A histidine sits at one end of this binding site, beside an aspartate, on a helical surface that mixes greasy patches with glutamates. The target is a hemerythrin-like domain-containing protein from Arhodomonas sp. KWT, and the binder is a nanobody, numbered sequentially along its chain. Every structure and outcome here is computed, not measured.

Target: MGFLHQLREEQAAIRERLDALERGLAAFHAADHPDARALHDDTLALVQALLPHHVHETQALARCLAAHEGNGRAEALRRAAERVLECGQALLEQLEDIEEDIVIPRDRLPTLGERFITVTREQLRREEQELLDAAEDTLSAGEWRRLAKSHTGATADRG

Starting nanobody: QVQLVESGGGLAKPGGSLRLSCVATGTDIILNVAGWYRQAPGKDRELVAEISVFDKINYADSVKGRFTISRDDAKNAVYLQMSDLKSEDTAVYYCNIRNGFIPSKRLPNIDYWGQGTRVTVSS

Predicted starting complex, target first:
């Protein structure tokens, strides 16, 4: 129940935010008087959800699996999470430029938005279809208890 | 409120070892850049080692191969394993936590320091 349930809830929330962001980008592109502030807020909330999800939760799971299968999956997930966050950062920087009236190429925001959404959806699909399945097949009950205990304490320490 | 508590400093002989610990409350070390800096008497504070959100590690040239930085998510701690200690390693060692990923100017920038732990290497 604990650790896996929490991860699945995080994934669902992130998917909902990605859907909302996709709609927001389309609306921004279509608007007579586009306002980057709402997109900035939505993108920021999404990045703030992704950082602990990828770094704090899925990396902990992948490292636990590494004791059974080696480091390949953990390394791949780390690189993928880094790319997701880099794409999110690039989108945030461009939204900030727009809010500051800096001139940018007309297709840059849609390109950055589509890239961020695409890489993030692919990462979530891989987590659900690959990482969670491997962990359920491989990790012992003791390992699951340690993961749940560690991340409950780490979450409480954030404040 | 963020609090960083260093420990593990002390007196060592040349060639010896010490392990420094920094435990954080009020922030997650794994979500930030965590590192160790040192300041010897009469010198500027200098980076010793740091570890990023994505486990990328950066060492000062003077400590490469002798010092190892690591962290423990469960204990919310960052460590500095110091080996083959030399007299020039004598300094006050400081734990630092800062944003390694600053997504927006709408968020507070963090840059927190511990009180320091003294390391003395002498015969």
């Amino acid at each position: 129940m604990g650790f896996l349930h929490q991860l699945r809830e995080e994934q669902a929330a992130i998917r909902e935010r990605l859907d909302a962001l996709e709609r927001g980008l389309a609306a921004f592109h279509a608007a007579d008087h586009p306002d980057a502030r709402a997109l900035h807020d939505d993108t920021l909330a999404l990045v703030q959800a992704l950082l602990p999800h990828h770094v704090h939760e899925t990396q902990a799971l992948a490292r636990c699996l590494a004791a059974h299968e080696g480091n390949g999956r953990a390394e791949a997930l780390r690189r993928a999470a880094e790319r997701v966050l880099e794409c999110g950062q690039a989108l945030l920087e461009q939204l900030e430029d727009i809010e500051e009236d800096i001139v940018i190429p007309r297709d840059r925001l849609p390109t950055l938005g589509e890239r961020f959404i695409t890489v993030t959806r692919e990462q979530l699909r891989r987590e659900e279809q690959e990482l969670l399945d491997a962990a359920e097949d491989t990790l012992s009950a003791g390992e699951w208890r340690r993961l749940a205990k560690s991340h409950t304490g780490a979450t409480a320490d954030r404040g | 409120q963020v609090q960083l508590v260093e420990s593990g400093g002390g007196l060592a002989k040349p060639g010896g070892s010490l392990r420094l610990s920094c435990v954080a409350t009020g922030t997650d070390i794994i979500l930030n850049v965590a590192g160790w800096y040192r300041q010897a008497p009469g010198k500027d504070r200098e980076l010793v080692a740091e570890i990023s959100v994505f486990d990328k590690i950066n060492y000062a040239d003077s400590v490469k191969g002798r010092f190892t930085i690591s962290r423990d998510d469960a204990k919310n701690a960052v460590y500095l394993q110091m080996s083959d200690l030399k007299s020039e390693d004598t300094a006050v060692y400081y734990c630092n936590i800062r944003n390694g990923f600053i997504p927006s100017k709408r968020l507070p920038n963090i840059d927190y320091w511990g009180q320091g732990t003294r390391v003395t290497v002498s015969s």

## L31D and F54R

Does the L31D, F54R variant bind more or less avidly than the starting design? Far less avidly, the prediction says.

The binder's L31, in CDR1, rests on the target's L51, P52 and V55, while its F54, in CDR2, lies against V55, R78, A81, E82 and L85. With both swaps, no reliable pose emerges. Putting charges on these largely greasy patches is probably costly, though neither swap is tested alone.

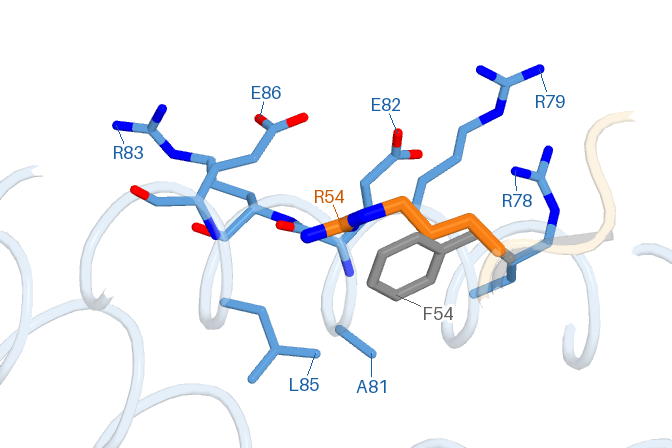
F54R overlaid on the earlier pose near target R78, E82 and L85, with the old side chain gray, the new one orange and target residues blue. Each close-up shows one of several predicted models, with close polar atoms joined by dashes; some don't hold up in repeat predictions, and the text doesn't count them.

## P103M

Is P103M better or worse than the running best? Better; predicted binding improves.

The CDR3 proline has no consistent contact, whereas methionine makes a backbone hydrogen bond to the target's Q89. Removing the proline ring frees an amide NH and loosens the loop, either of which could help. This variant becomes the running best.

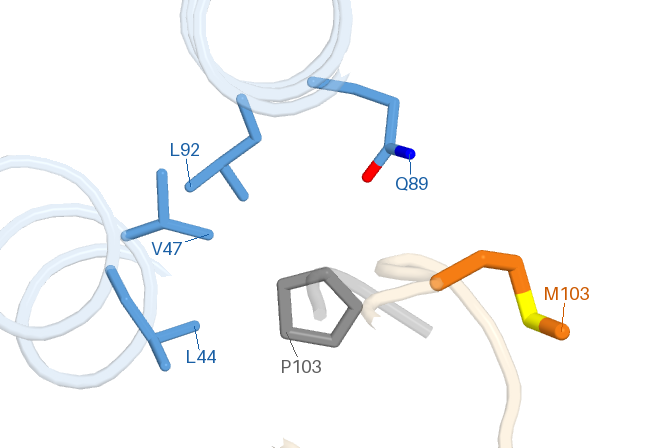
P103M near target L44, V47, Q89 and L92.

## G26P, T27P and R106Q

Would G26P, T27P and R106Q together hurt the binder's grip? Yes, they are predicted to weaken it severely.

The two CDR1 positions hardly engage the target, but R106, in CDR3, hydrogen-bonds to the target's H40 and forms salt bridges with D41 and E99. The variant has no convincing pose. Glutamine lacks the charge for those bridges, and the prolines may also distort CDR1.

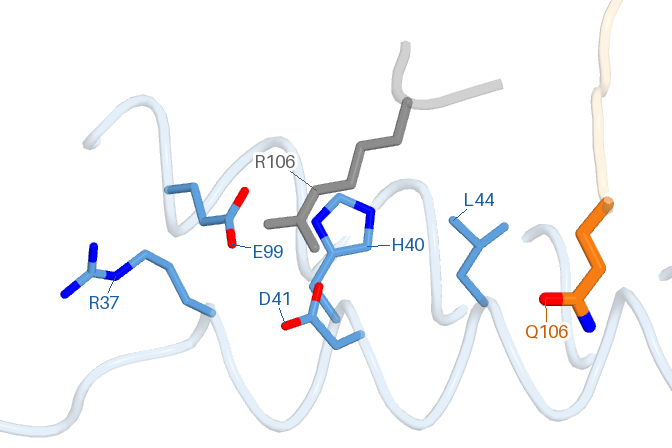
R106Q overlaid on the earlier pose near target H40, D41 and E99.

## V53T, F54H and L107I

Does the V53T, F54H, L107I variant bind more tightly? No, modelled binding is much weaker.

The binder's V53 grazes the target's L51 and V55, F54 covers the patch around A81 and L85, and L107 leans on L44 and Q48. No dependable pose remains. A more polar CDR2 may suit this surface poorly, but the swaps share the blame.

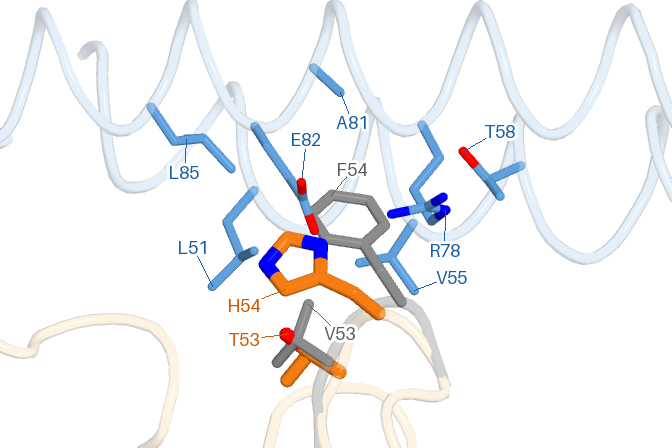
F54H and V53T overlaid on the earlier pose near target L51, V55, A81 and L85.

## F101Y

Does F101Y bind more or less avidly than the running best? About equally, by prediction.

Either CDR3 ring sits against the target's E82, L85 and E86. Tyrosine adds a hydrogen bond to E82, which may only repay the cost of taking its hydroxyl out of water. The running best is unchanged.

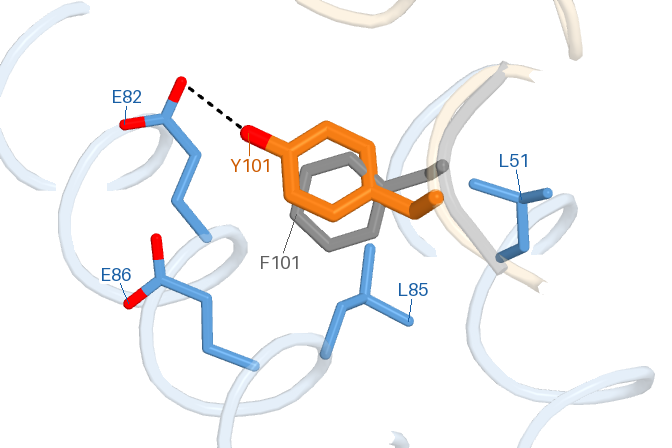
F101Y near target E82, L85 and E86.

## L107F

Is L107F a better or worse order than the running best? Worse; computed binding drops.

Phenylalanine touches the same target residues as leucine, L44 and Q48. Elsewhere, the binder's K56 loses its salt bridge with the target's E82, and its R106 comes near the like-charged R37. The bulkier ring may nudge the whole nanobody.

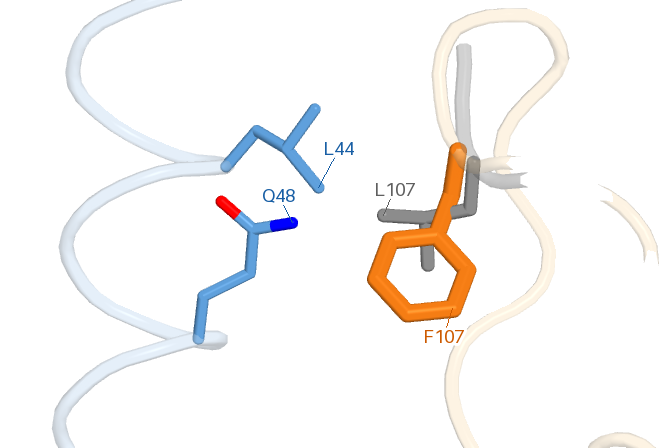
L107F against target L44 and Q48.

## R106N

Would R106N hurt the grip? Yes, the predicted loss is large.

Arginine hydrogen-bonds to the target's H40, lies along H40 and L44, and pairs with D41 and E99. Short, neutral asparagine only brushes H40. This lone swap suggests that reach and positive charge matter here, which also fits the variant containing R106Q.

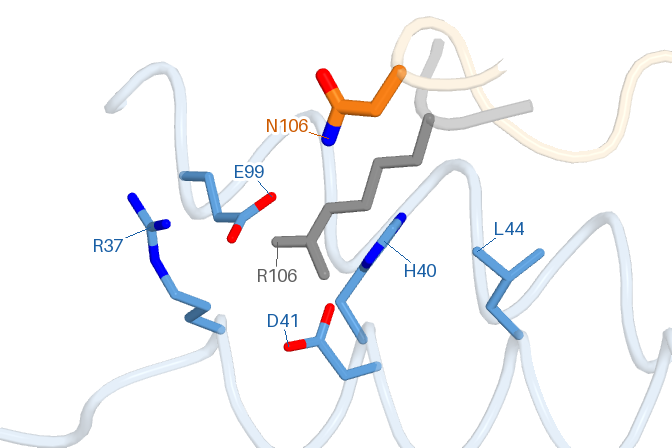
R106N near target H40, D41, L44 and E99.

## I30S

Does I30S bind more tightly than the running best? Yes, the model has it binding more tightly.

In CDR1, isoleucine rests on the target's V55, while serine instead hydrogen-bonds to the target's H56. A small polar group seems to suit this edge of the greasy patch. I30S joins P103M in the running best.

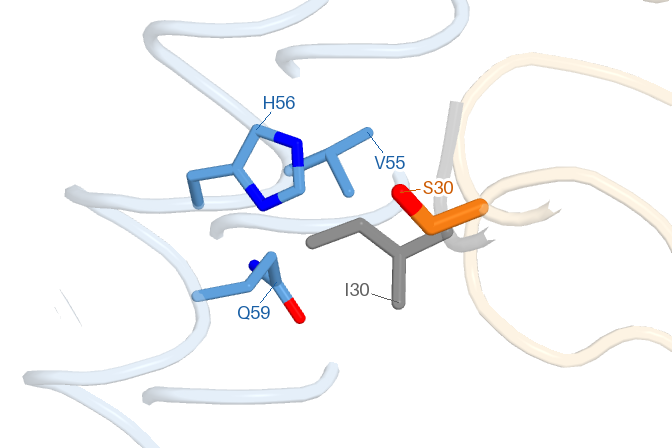
I30S near target V55, H56 and Q59.

## K105Y

Does K105Y bind more or less avidly? Much less avidly, as computed.

This CDR3 lysine makes a backbone hydrogen bond to the target's E96 and a salt bridge with its E100. With tyrosine, the model finds no trustworthy pose. A neutral ring is probably a poor substitute for a flexible cation between glutamates.

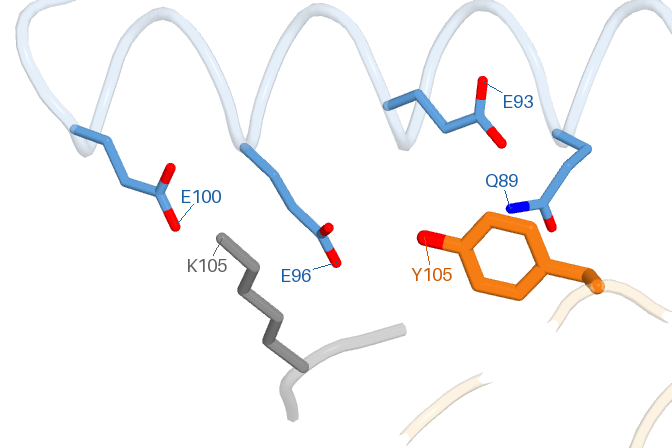
K105Y overlaid on the earlier pose near target E96 and E100.

## F101M, M103L and S104F

Is the F101M, M103L, S104F variant better or worse? Far worse; predicted binding drops sharply.

In the running best, F101 lies on the target's E82 and L85, M103's backbone bonds to Q89, and S104 hydrogen-bonds to E96. The variant's pose is uncertain. Phenylalanine cannot replace serine's hydroxyl, but any of these CDR3 swaps could contribute.

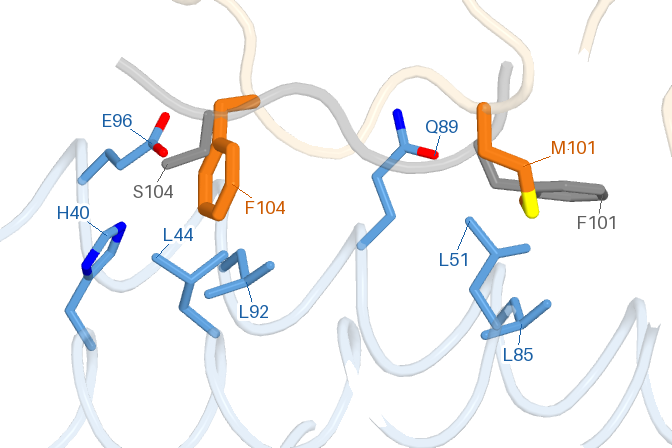
S104F and F101M near target L44, L85, Q89 and E96.

## I29L and K105Y

Would I29L with K105Y hurt the grip? Yes, badly, according to the prediction.

The binder's I29 has no stable target contact, and tyrosine again removes the charge facing the target's E100. No reliable pose appears. K105Y alone does similar damage, so we learn little about I29L.

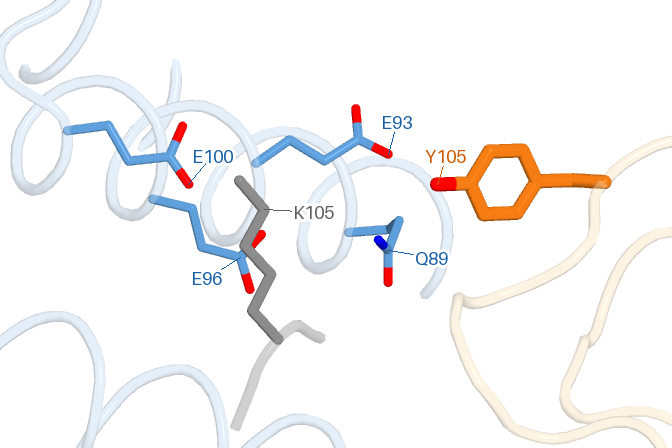
K105Y overlaid on the earlier pose beside target E93, E96 and E100.

## L31M

Does L31M bind more tightly? No, binding is predicted to be weaker.

Methionine keeps the target's L51 and P52 but trades V55 for H56, and the binder's D28 loses its hydrogen bond to that histidine. Branched leucine probably fits this patch more snugly.

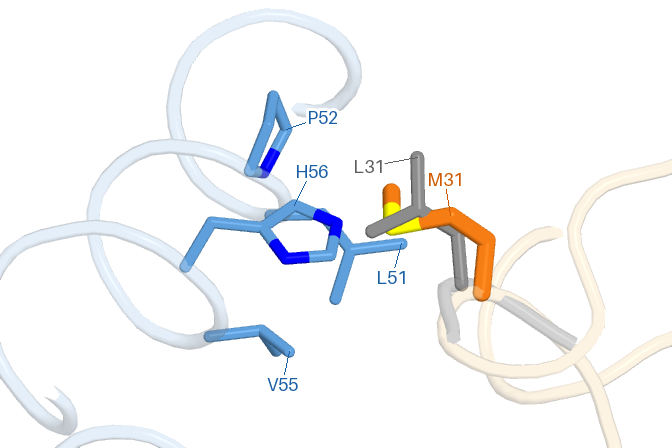
L31M near target L51, P52, V55 and H56.

## F101W

Does F101W bind more or less avidly? Less avidly, in the model.

Tryptophan meets the target's E82 and L85, just as phenylalanine does, but the neighboring binder residue I102 loses touch with the target's L51. Since tyrosine is tolerated, the double ring may simply be too bulky.

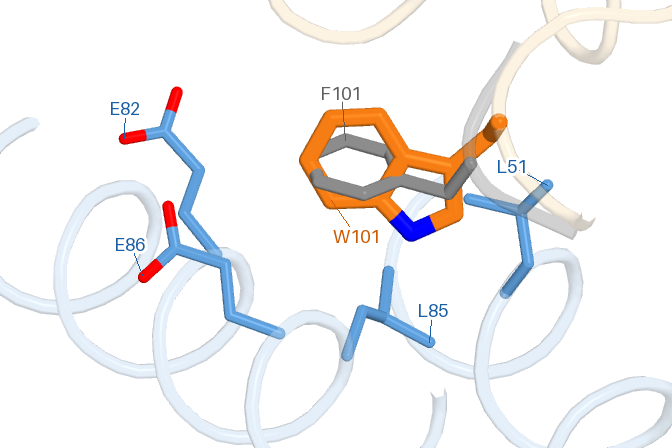
F101W near target L51, E82 and L85.

## K56R, F101Y and I102P

Is the K56R, F101Y, I102P variant better or worse than the running best? Better; computed binding improves.

The binder's R56 keeps lysine's salt bridge with the target's E82 and adds packing against it. Y101 shifts from E82 toward E86 and Q89, staying on L85. P102 keeps V47 and Q48, exchanges L51 for L44, and may stiffen CDR3. The binder's D55 also gains a salt bridge with the target's R78. No swap can take sole credit, and F101Y alone made little difference earlier. All three carry forward.

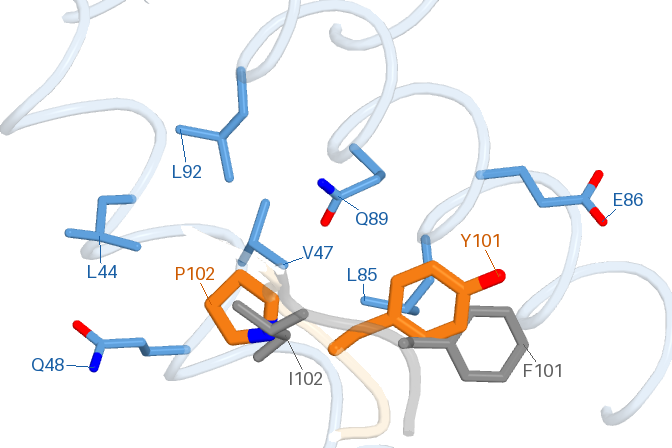
I102P and F101Y near target L44, V47, Q48, L85 and E86.

## G100S and M103R

Would G100S with M103R hurt the grip? No, they are expected to improve it.

Neither glycine nor serine at binder position 100 holds a steady contact. R103 retains the backbone bond to the target's Q89 and now packs against it too. That packing may help, as might serine restraining the loop. Both swaps enter the running best.

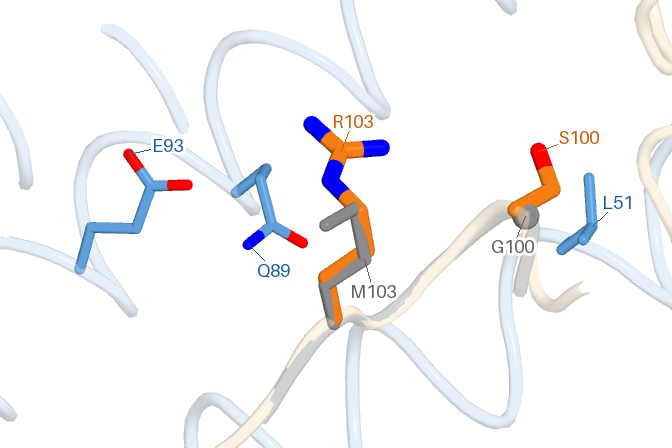
M103R and G100S near target L51, Q89 and E93.

## F54L

Does F54L bind more tightly than the running best? No, modelled binding is weaker.

Leucine keeps the target's R78, A81 and E82 but misses its H54 and L85, and the binder's D55 loses its bridge to R78. The broad phenyl ring apparently spans a patch that leucine cannot.

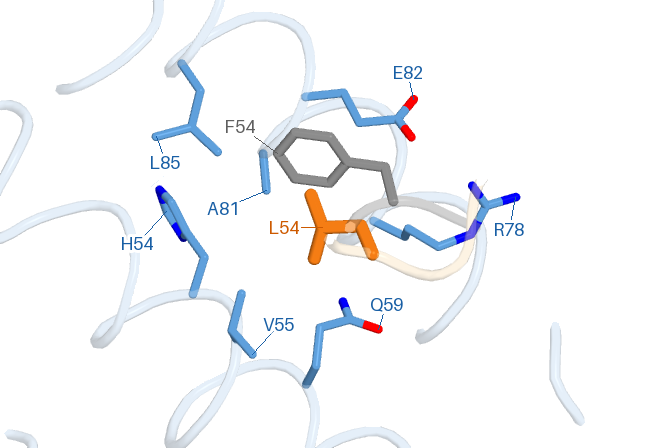
F54L near target H54, R78, A81, E82 and L85.

## What this target wants

The overall best carries I30S, K56R, G100S, F101Y, I102P and P103R. It is predicted to bind far better than the start, with a confidently modelled interface.

Final nanobody: QVQLVESGGGLAKPGGSLRLSCVATGTDISLNVAGWYRQAPGKDRELVAEISVFDRINYADSVKGRFTISRDDAKNAVYLQMSDLKSEDTAVYYCNIRNSYPRSKRLPNIDYWGQGTRVTVSS

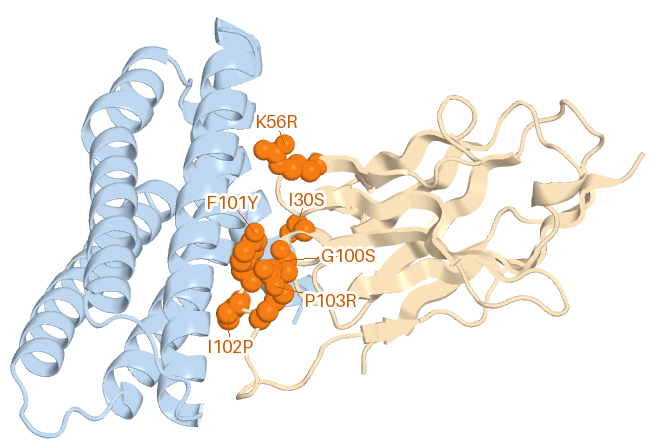
The final complex, target pale blue and binder pale orange, with side chains that differ from the start as orange spheres.

The predictions favor long, positive side chains at the acidic end of the site: binder R106 for the target's H40, D41 and E99, and K105 for its E100. On the greasier patches, they favor binder L31 against L51, P52 and V55, F54 against A81 and L85, phenylalanine or tyrosine at 101 over L85, and L107 on L44.

Around those anchors, they favor a small polar residue at binder position 30 and a backbone at 103 able to bond with the target's Q89. R56, S100, P102 and R103 have support only in combination.

The predictions argue against neutral replacements at 105 or 106, extra bulk at 101 or 107, methionine at 31 and leucine at 54. Charged or polar swaps at 31 and 54 also look risky, though they appear only alongside other changes.